Q: Which surface does the binder cover on this target, a jacalin-like lectin domain protein from an unclassified Methanothrix?

Target sequence: MARRLLRALMALIFLLQLTGSGLGDSAQTYRLGPSGGFGGSHFMDDPIPAGAHISKVVIHAGDYIDSIQLVYETADHAQIPLNRHGGTGGGVYEFVLGEGESIREIRGRCGDVVDSIQIATASTTSPAYGGPGGSREFVYQIPPGLELVGLWGQSGELLDALGIVLRPK

Starting minibinder sequence: MLSSKEIIAFAIKLLPYGFEEALKELDVDVEEEESKKLKIKAGDLTIIYKKNSDNEVEVQILDKDGKIKQHFNVIRDKPKQ

Computed backbone of the complex, before any changes:
Amino acid sequence: MARRLLRALMALIFLLQLTGSGLGDSAQTYRLGPSGGFGGSHFMDDPIPAGAHISKVVIHAGDYIDSIQLVYETADHAQIPLNRHGGTGGGVYEFVLGEGESIREIRGRCGDVVDSIQIATASTTSPAYGGPGGSREFVYQIPPGLELVGLWGQSGELLDALGIVLRPK
Amino acid sequence: MLSSKEIIAFAIKLLPYGFEEALKELDVDVEEEESKKLKIKAGDLTIIYKKNSDNEVEVQILDKDGKIKQHFNVIRDKPKQ
Repeated sequence: MARRLLRALMALIFLLQLTGSGLGDSAQTYRLGPSGGFGGSHFMDDPIPAGAHISKVVIHAGDYIDSIQLVYETADHAQIPLNRHGGTGGGVYEFVLGEGESIREIRGRCGDVVDSIQIATASTTSPAYGGPGGSREFVYQIPPGLELVGLWGQSGELLDALGIVLRPK
Repeated sequence: MLSSKEIIAFAIKLLPYGFEEALKELDVDVEEEESKKLKIKAGDLTIIYKKNSDNEVEVQILDKDGKIKQHFNVIRDKPKQ
């Protein structure tokens, strides 16, 4: 069973890569989510430019997630912040990606808002930011062949709901 | 047991394909299949895929008691013209 499921996943991933790369539409994006509540206002990052990479995630958090912000690095090593989604309450935390690292998982808990977020690369897992609440979870493990290029969701004084924006590598 | 990345990858496959085409290469326990809804048993979890359109699949993951553990959409955005 596990070997057949793995083979089926590998075939699915291969097919996805062919359909995404074979027709030359590198701008095709996928949104996962959002997870959380319906308060606040809609947001969506523009996907980061080709050749750029996410270098840091900035999180404001206390008992909940107050805000989340991606920062990307250009080929020329400039650090470009995307919009902060949510308020400036709580403490400030940074998850800094090393050279060649990419985000492979964003997970947490949610309800009417996003209560907690934890971020992982292939080699590193962040602390869980935020508090222990939330009746539901979200677990966004990014399939091979896709990369994180932005966030979307709902926000106001807090991060009400969180999703991710993916693009073929 | 299906991982989160496998659940997400399958939802992405469902965007251009119907359930029958997408299932041809998978060995999963299908509990229920309707024209727009697919219910899969994965260990103690139940995964429900609902194809809302050619560009949107809704995913629910239920625990053994039927309580929603996760609920999210997978949306294919068209490139800007």

A: It covers mainly two stretches of strand and adjoining loop, the target's Q28 to G33 and E137 to P143. The binder's fifth strand pairs with the first stretch, and its first helix lies across both. Every structure and outcome here is computed rather than measured. Each trial changes the binder and is compared with the parent sequence, the best design up to that point.

Q: What happens with K to E at position 5, A to K at position 9 and R to F at position 76?

A: Predicted binding is greatly reduced. Binder residues 9 and 76 keep their partners, but residue 5 slides from the target's Q141 toward P143 and P144. The binder shifts, and its S4 loses its hydrogen bonds to the target's V139 and Q141. A displaced first helix may be the cost, though no single change can be blamed.

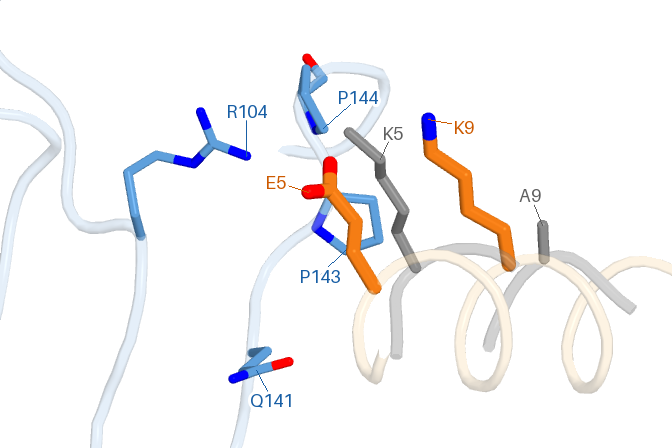
K to E at position 5 and A to K at position 9 near the target's Q141, P143 and P144, with the old binder overlaid on the new pose, old side chains gray, new ones orange and target residues blue. Here and below, any dashes link polar atoms that lie close in one sampled model; the text counts only contacts that most of the models share.

Q: And E to I at position 6?

A: The modelled interface deteriorates. This first-helix residue trades contact with the target's L9 for A8, and the binder moves. Isoleucine would seem to suit such nonpolar neighbors, so the contacts leave the loss unexplained.

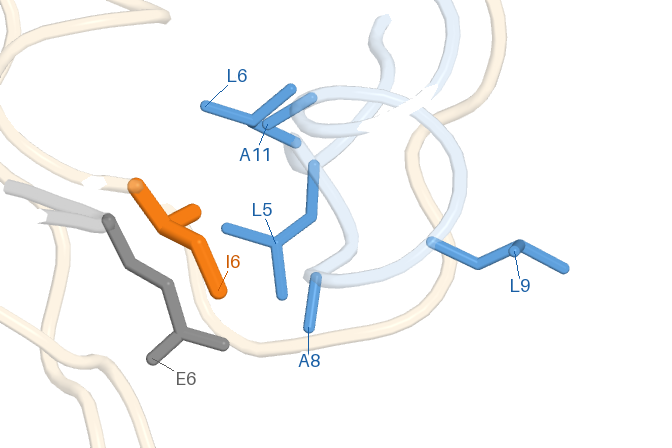
E to I at position 6 near the target's A8 and L9.

Q: What about F to M at position 10, Q to L at position 70, R to M at position 76 and D to E at position 77?

A: This is expected to be a far weaker binder, and it cannot be placed reliably on the target. In the parent sequence, these residues meet the target's L12, E137 to V139, and Q28 to R31, so the changes touch several parts of the interface at once.

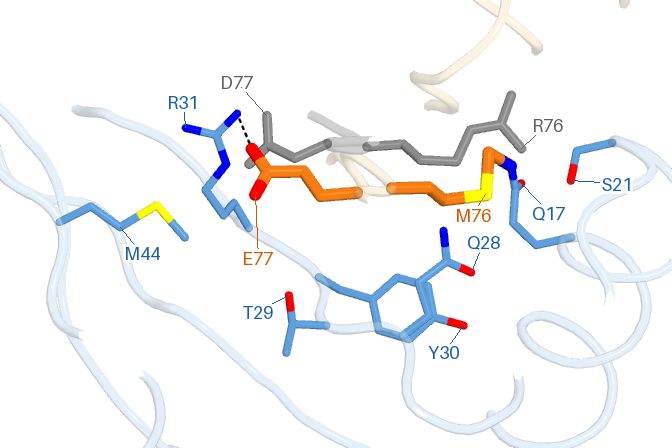
R to M at position 76 and D to E at position 77 near the target's Q28 to R31.

Q: How does F to N at position 72 fare?

A: It is computed to be strongly unfavorable. The ring on the binder's fifth strand rests against the target's G33 and Y140, whereas asparagine only grazes V139 and Y140. The binder shifts and its S4 loses hydrogen bonds, suggesting that the large nonpolar ring helps seat the helix as well.

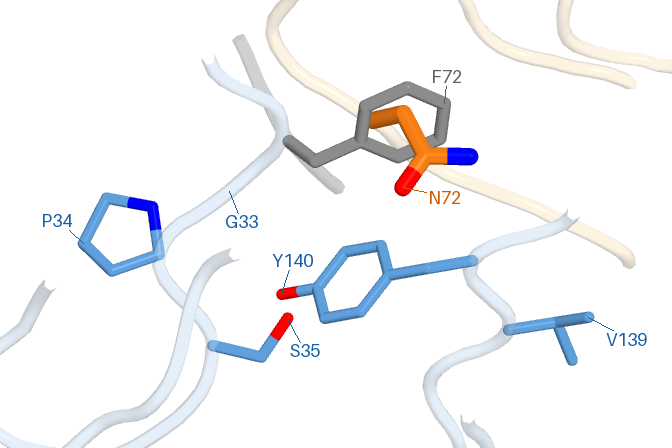
F to N at position 72 near the target's G33, V139 and Y140.

Q: What comes of I to V at position 8, N to L at position 73 and D to E at position 77?

A: Predicted binding is reduced. The shorter valine no longer reaches the target's Y140, and leucine cannot make asparagine's side-chain hydrogen bond to G33. Glutamate keeps the salt bridge to the target's R31 and adds contact with T29 and M44. The binder also shifts, losing hydrogen bonds to Q141 and E137, and the losses apparently outweigh the gains.

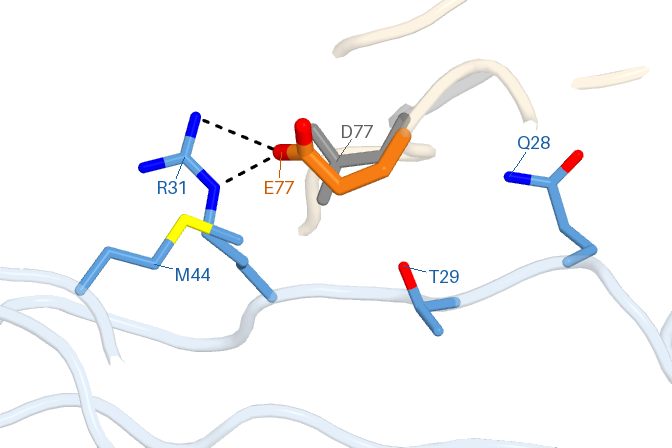
D to E at position 77 near the target's T29, R31 and M44.

Q: And P to N at position 16?

A: The modelled interface improves. Proline makes no lasting target contact, while asparagine hydrogen-bonds to the target's Y30, although the binder shifts and its L15 leaves that ring. The new bond is a plausible cause, and removing proline may also relax the first helix. This becomes the parent sequence.

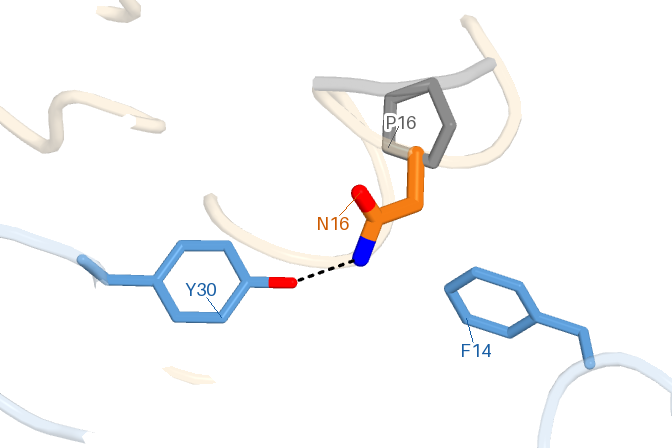
P to N at position 16 near the target's F14 and Y30, with the old binder overlaid on the new pose.

Q: What does S to V at position 4 do?

A: Predicted binding is essentially unchanged. Valine gives up serine's side-chain hydrogen bonds but still sits against the target's V139 and Q141, and the binder's K69 and Q70 lose touch with E137. Nonpolar contact may make up the difference. The parent sequence stays.

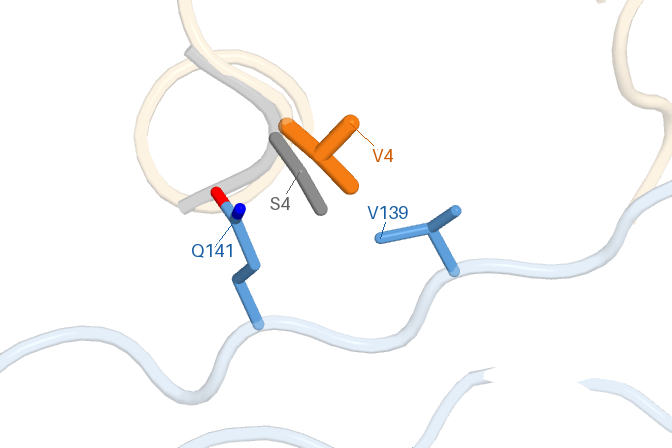
S to V at position 4 beside the target's V139 and Q141, with the old binder overlaid on the new pose.

Q: And K to A at position 5?

A: The modelled interface holds about level, so the change is not kept. Alanine preserves both the contact with the target's Q141 and the backbone hydrogen bond to it, so lysine's length and charge seem dispensable.

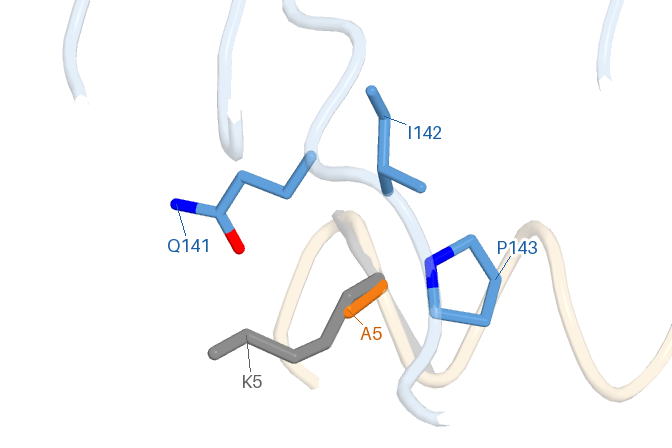
K to A at position 5 near the target's Q141 to P143, with the old binder overlaid on the new pose.

Q: What about S to T at position 4, I to L at position 12, V to G at position 74 and K to L at position 80?

A: Predicted binding is sharply reduced. Residue 12 still meets the target's Y30, but threonine makes none of serine's hydrogen bonds, and residue 80 loses its links to the target's S26 and D46. Glycine all but abandons the target's L32 and is a poor strand former, making it a reasonable but unproven suspect.

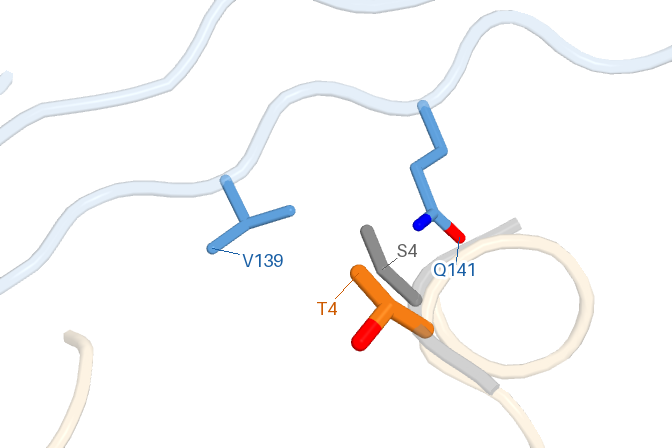
S to T at position 4 beside the target's V139 and Q141, with the old binder overlaid on the new pose.

Q: How do S to V at position 4, Q to L at position 70 and N to P at position 73 fare?

A: The combination is computed to be roughly neutral and is not kept. Valine stays against the target's V139 and Q141, and leucine lies along E137 to V139 without glutamine's hydrogen bond. Proline rests on the target's G33 and keeps the backbone bond, presumably through its carbonyl. The binder shifts, its I8 leaving the target's Y140 and its K69 leaving E137.

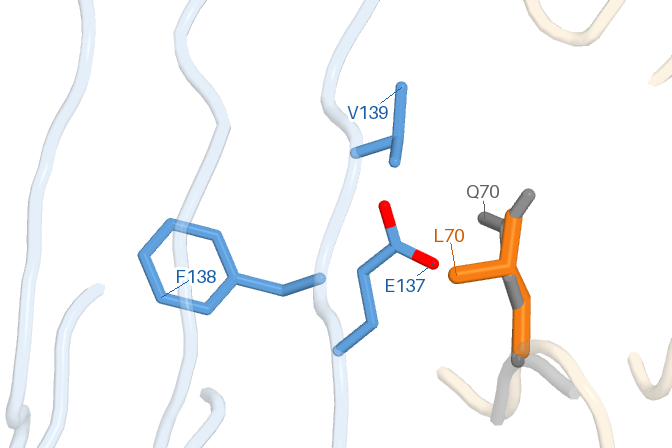
Q to L at position 70 beside the target's E137 to V139, with the old binder overlaid on the new pose.

Q: And L to I at position 14, L to I at position 26 and S to E at position 35?

A: This is expected to be a stronger binder, and it becomes the parent sequence. None of these helix and loop positions holds a steady target contact before or after, and the binder's K80 loses its salt bridge to the target's D46. The contacts do not explain the gain, which might come from the binder's own fold.

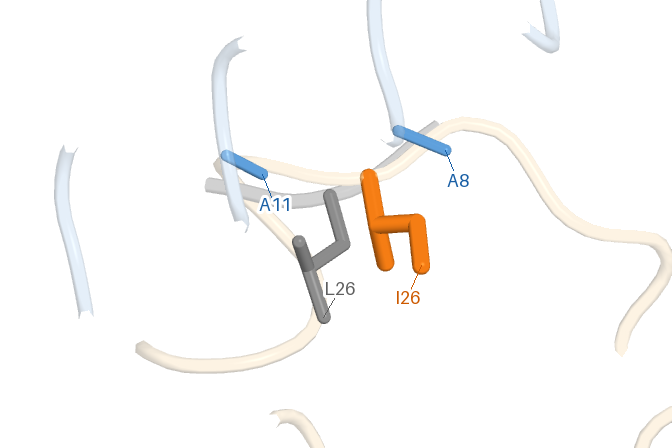
L to I at position 26 near the target's A8 and A11, with the old binder overlaid on the new pose.

Q: What happens with S to V at position 4, K to A at position 5, Q to L at position 70 and N to P at position 73?

A: Predicted binding is improved, and all four changes enter the parent sequence. The binder's V4 and A5 both form backbone hydrogen bonds to the target's Q141, L70 covers E137 to V139, and P73 rests on G33, while the binder's I8 loses Y140. Nonpolar contact seems to replace side-chain hydrogen bonds well. These changes make little difference in smaller sets on an earlier parent sequence, so the gain may depend on their combination or on the new background.

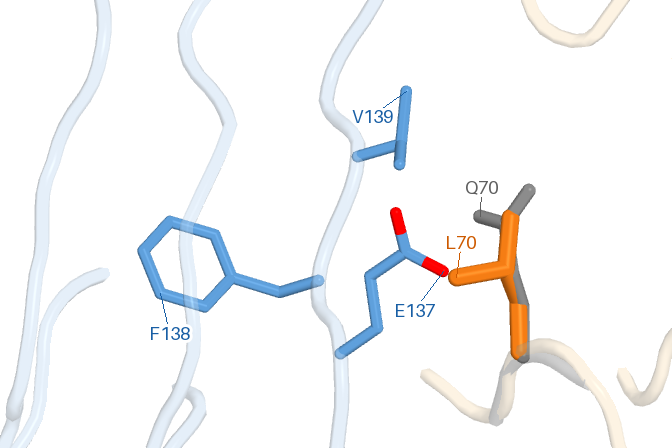
Q to L at position 70 against the target's E137, F138 and V139, with the old binder overlaid on the new pose.

Q: And A to S at position 42?

A: Predicted binding is about the same, and the parent sequence stays. Neither residue, on the binder's second strand, engages the target.

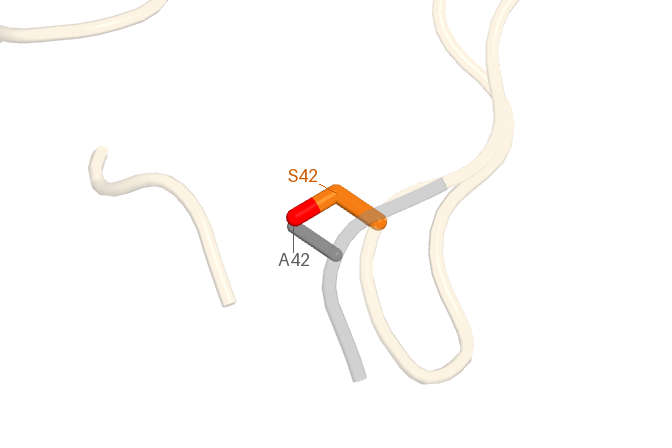
A to S at position 42, with no target residue close enough to draw.

Q: What about D to E at position 29, E to L at position 31 and K to E at position 37?

A: The modelled interface is little affected, so these are not kept. They lie on the binder's first two strands, clear of the target, which probably explains why the altered charges matter so little.

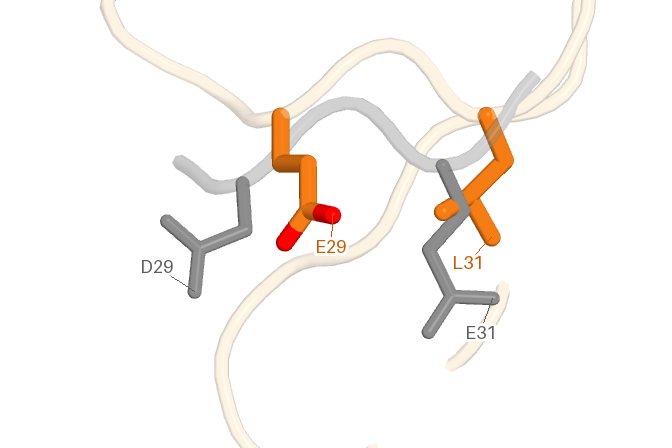
D to E at position 29 and E to L at position 31, with no target residue close enough to draw.

Q: How do V to I at position 4, A to L at position 5, I to Y at position 8 and V to N at position 74 fare?

A: They are computed to be highly unfavorable, and no dependable pose emerges. Three larger side chains may crowd the helix against the target's V139, Q141, P143 and L32, while asparagine puts a polar group where valine meets L32. Either could contribute.

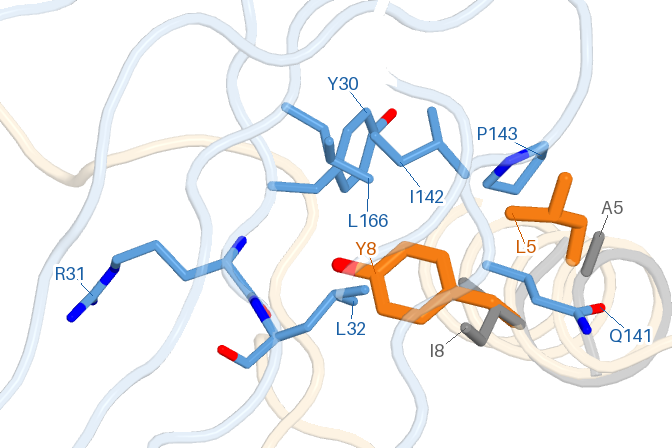
A to L at position 5 and I to Y at position 8 near the target's L32 and Q141 to P143, with the variant overlaid on the earlier pose.

Q: And A to Y at position 5, E to F at position 21, V to L at position 74 and Q to H at position 81?

A: A much weaker binder is expected, with its placement uncertain. In the parent sequence, positions 21 and 81 have no steady target contact. Suspicion therefore falls on the bulky tyrosine beside the target's Q141, or on leucine fitting the target's L32 less well than valine.

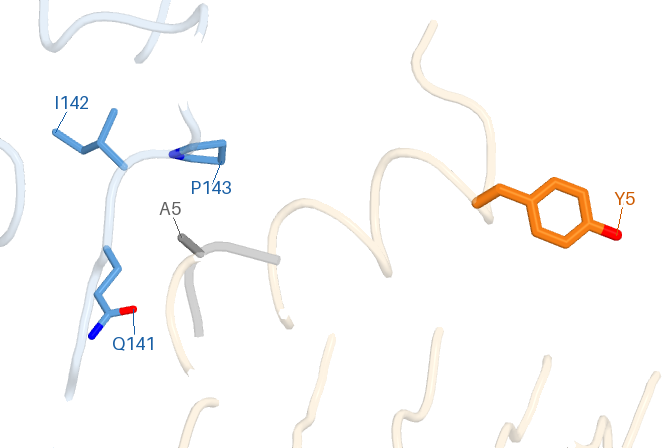
A to Y at position 5 near the target's Q141 to P143, with the variant overlaid on the earlier pose.

Q: What comes of I to R at position 12, N to A at position 16, R to M at position 76 and D to E at position 77?

A: The modelled interface deteriorates severely, leaving no trustworthy pose. In the parent sequence, residues 12, 16 and 76 all meet the target's Y30, and residue 77 bonds to Q28, T29 and R31. Alanine cannot make asparagine's hydrogen bond, and arginine brings charge to a nonpolar contact, so this patch probably suffers in several ways.

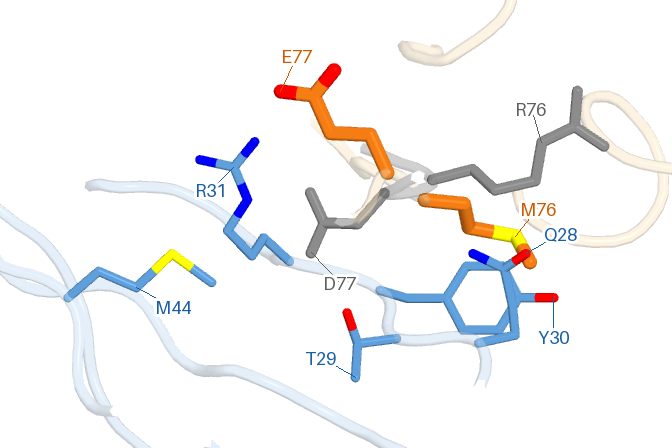
R to M at position 76 and D to E at position 77 near the target's Q28 to R31, with the variant overlaid on the earlier pose.

Q: And N to L at position 52?

A: Predicted binding is effectively unchanged, and the parent sequence stays. This third-strand position makes no lasting target contact with either side chain.

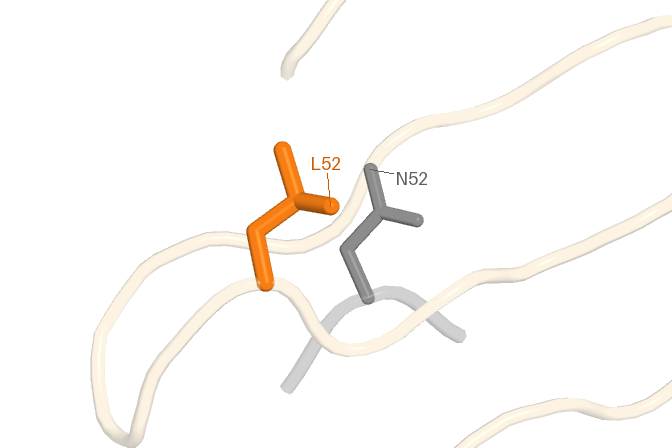
N to L at position 52, with no target residue close enough to draw.

Q: Which design is best overall?

A: It is the one carrying V4, A5, I14, N16, I26, E35, L70 and P73. Its predicted binding is far better than the starting design's, and its interface is modelled with confidence.

Final sequence: MLSVAEIIAFAIKILNYGFEEALKEIDVDVEEEEEKKLKIKAGDLTIIYKKNSDNEVEVQILDKDGKIKLHFPVIRDKPKQ

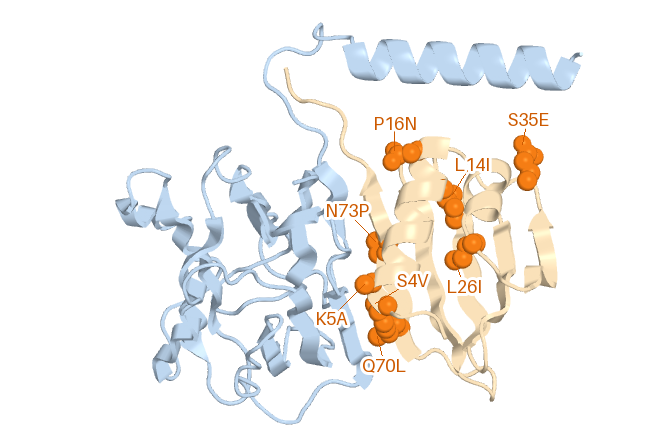
The whole final complex, with the target pale blue, the binder pale orange and side chains that differ from the start as orange spheres.

Q: What does this target want from a binder?

A: The predictions favor a strand that pairs with the target's T29, R31 and G33 through binder positions 77, 75 and 73. It carries nonpolar side chains: L70 along the target's E137 to V139, F72 on Y140, P73 on G33, V74 on L32, and I75 on R31 and W152. At its end, the binder's R76 lies against the target's Y30, and D77 forms a salt bridge with R31.

On the helix, they favor compact residues at 4 and 5 beside the target's Q141, isoleucine at 8 against L32 and P143, isoleucine at 12 on Y30, and asparagine at 16 to hydrogen-bond to that tyrosine.

Single changes argue against asparagine at 72, isoleucine at 6 and proline at 16. Enlarging residue 5 from alanine, or replacing I8, V74, R76 or D77, also looks risky in the predictions, though that evidence comes only from combined changes.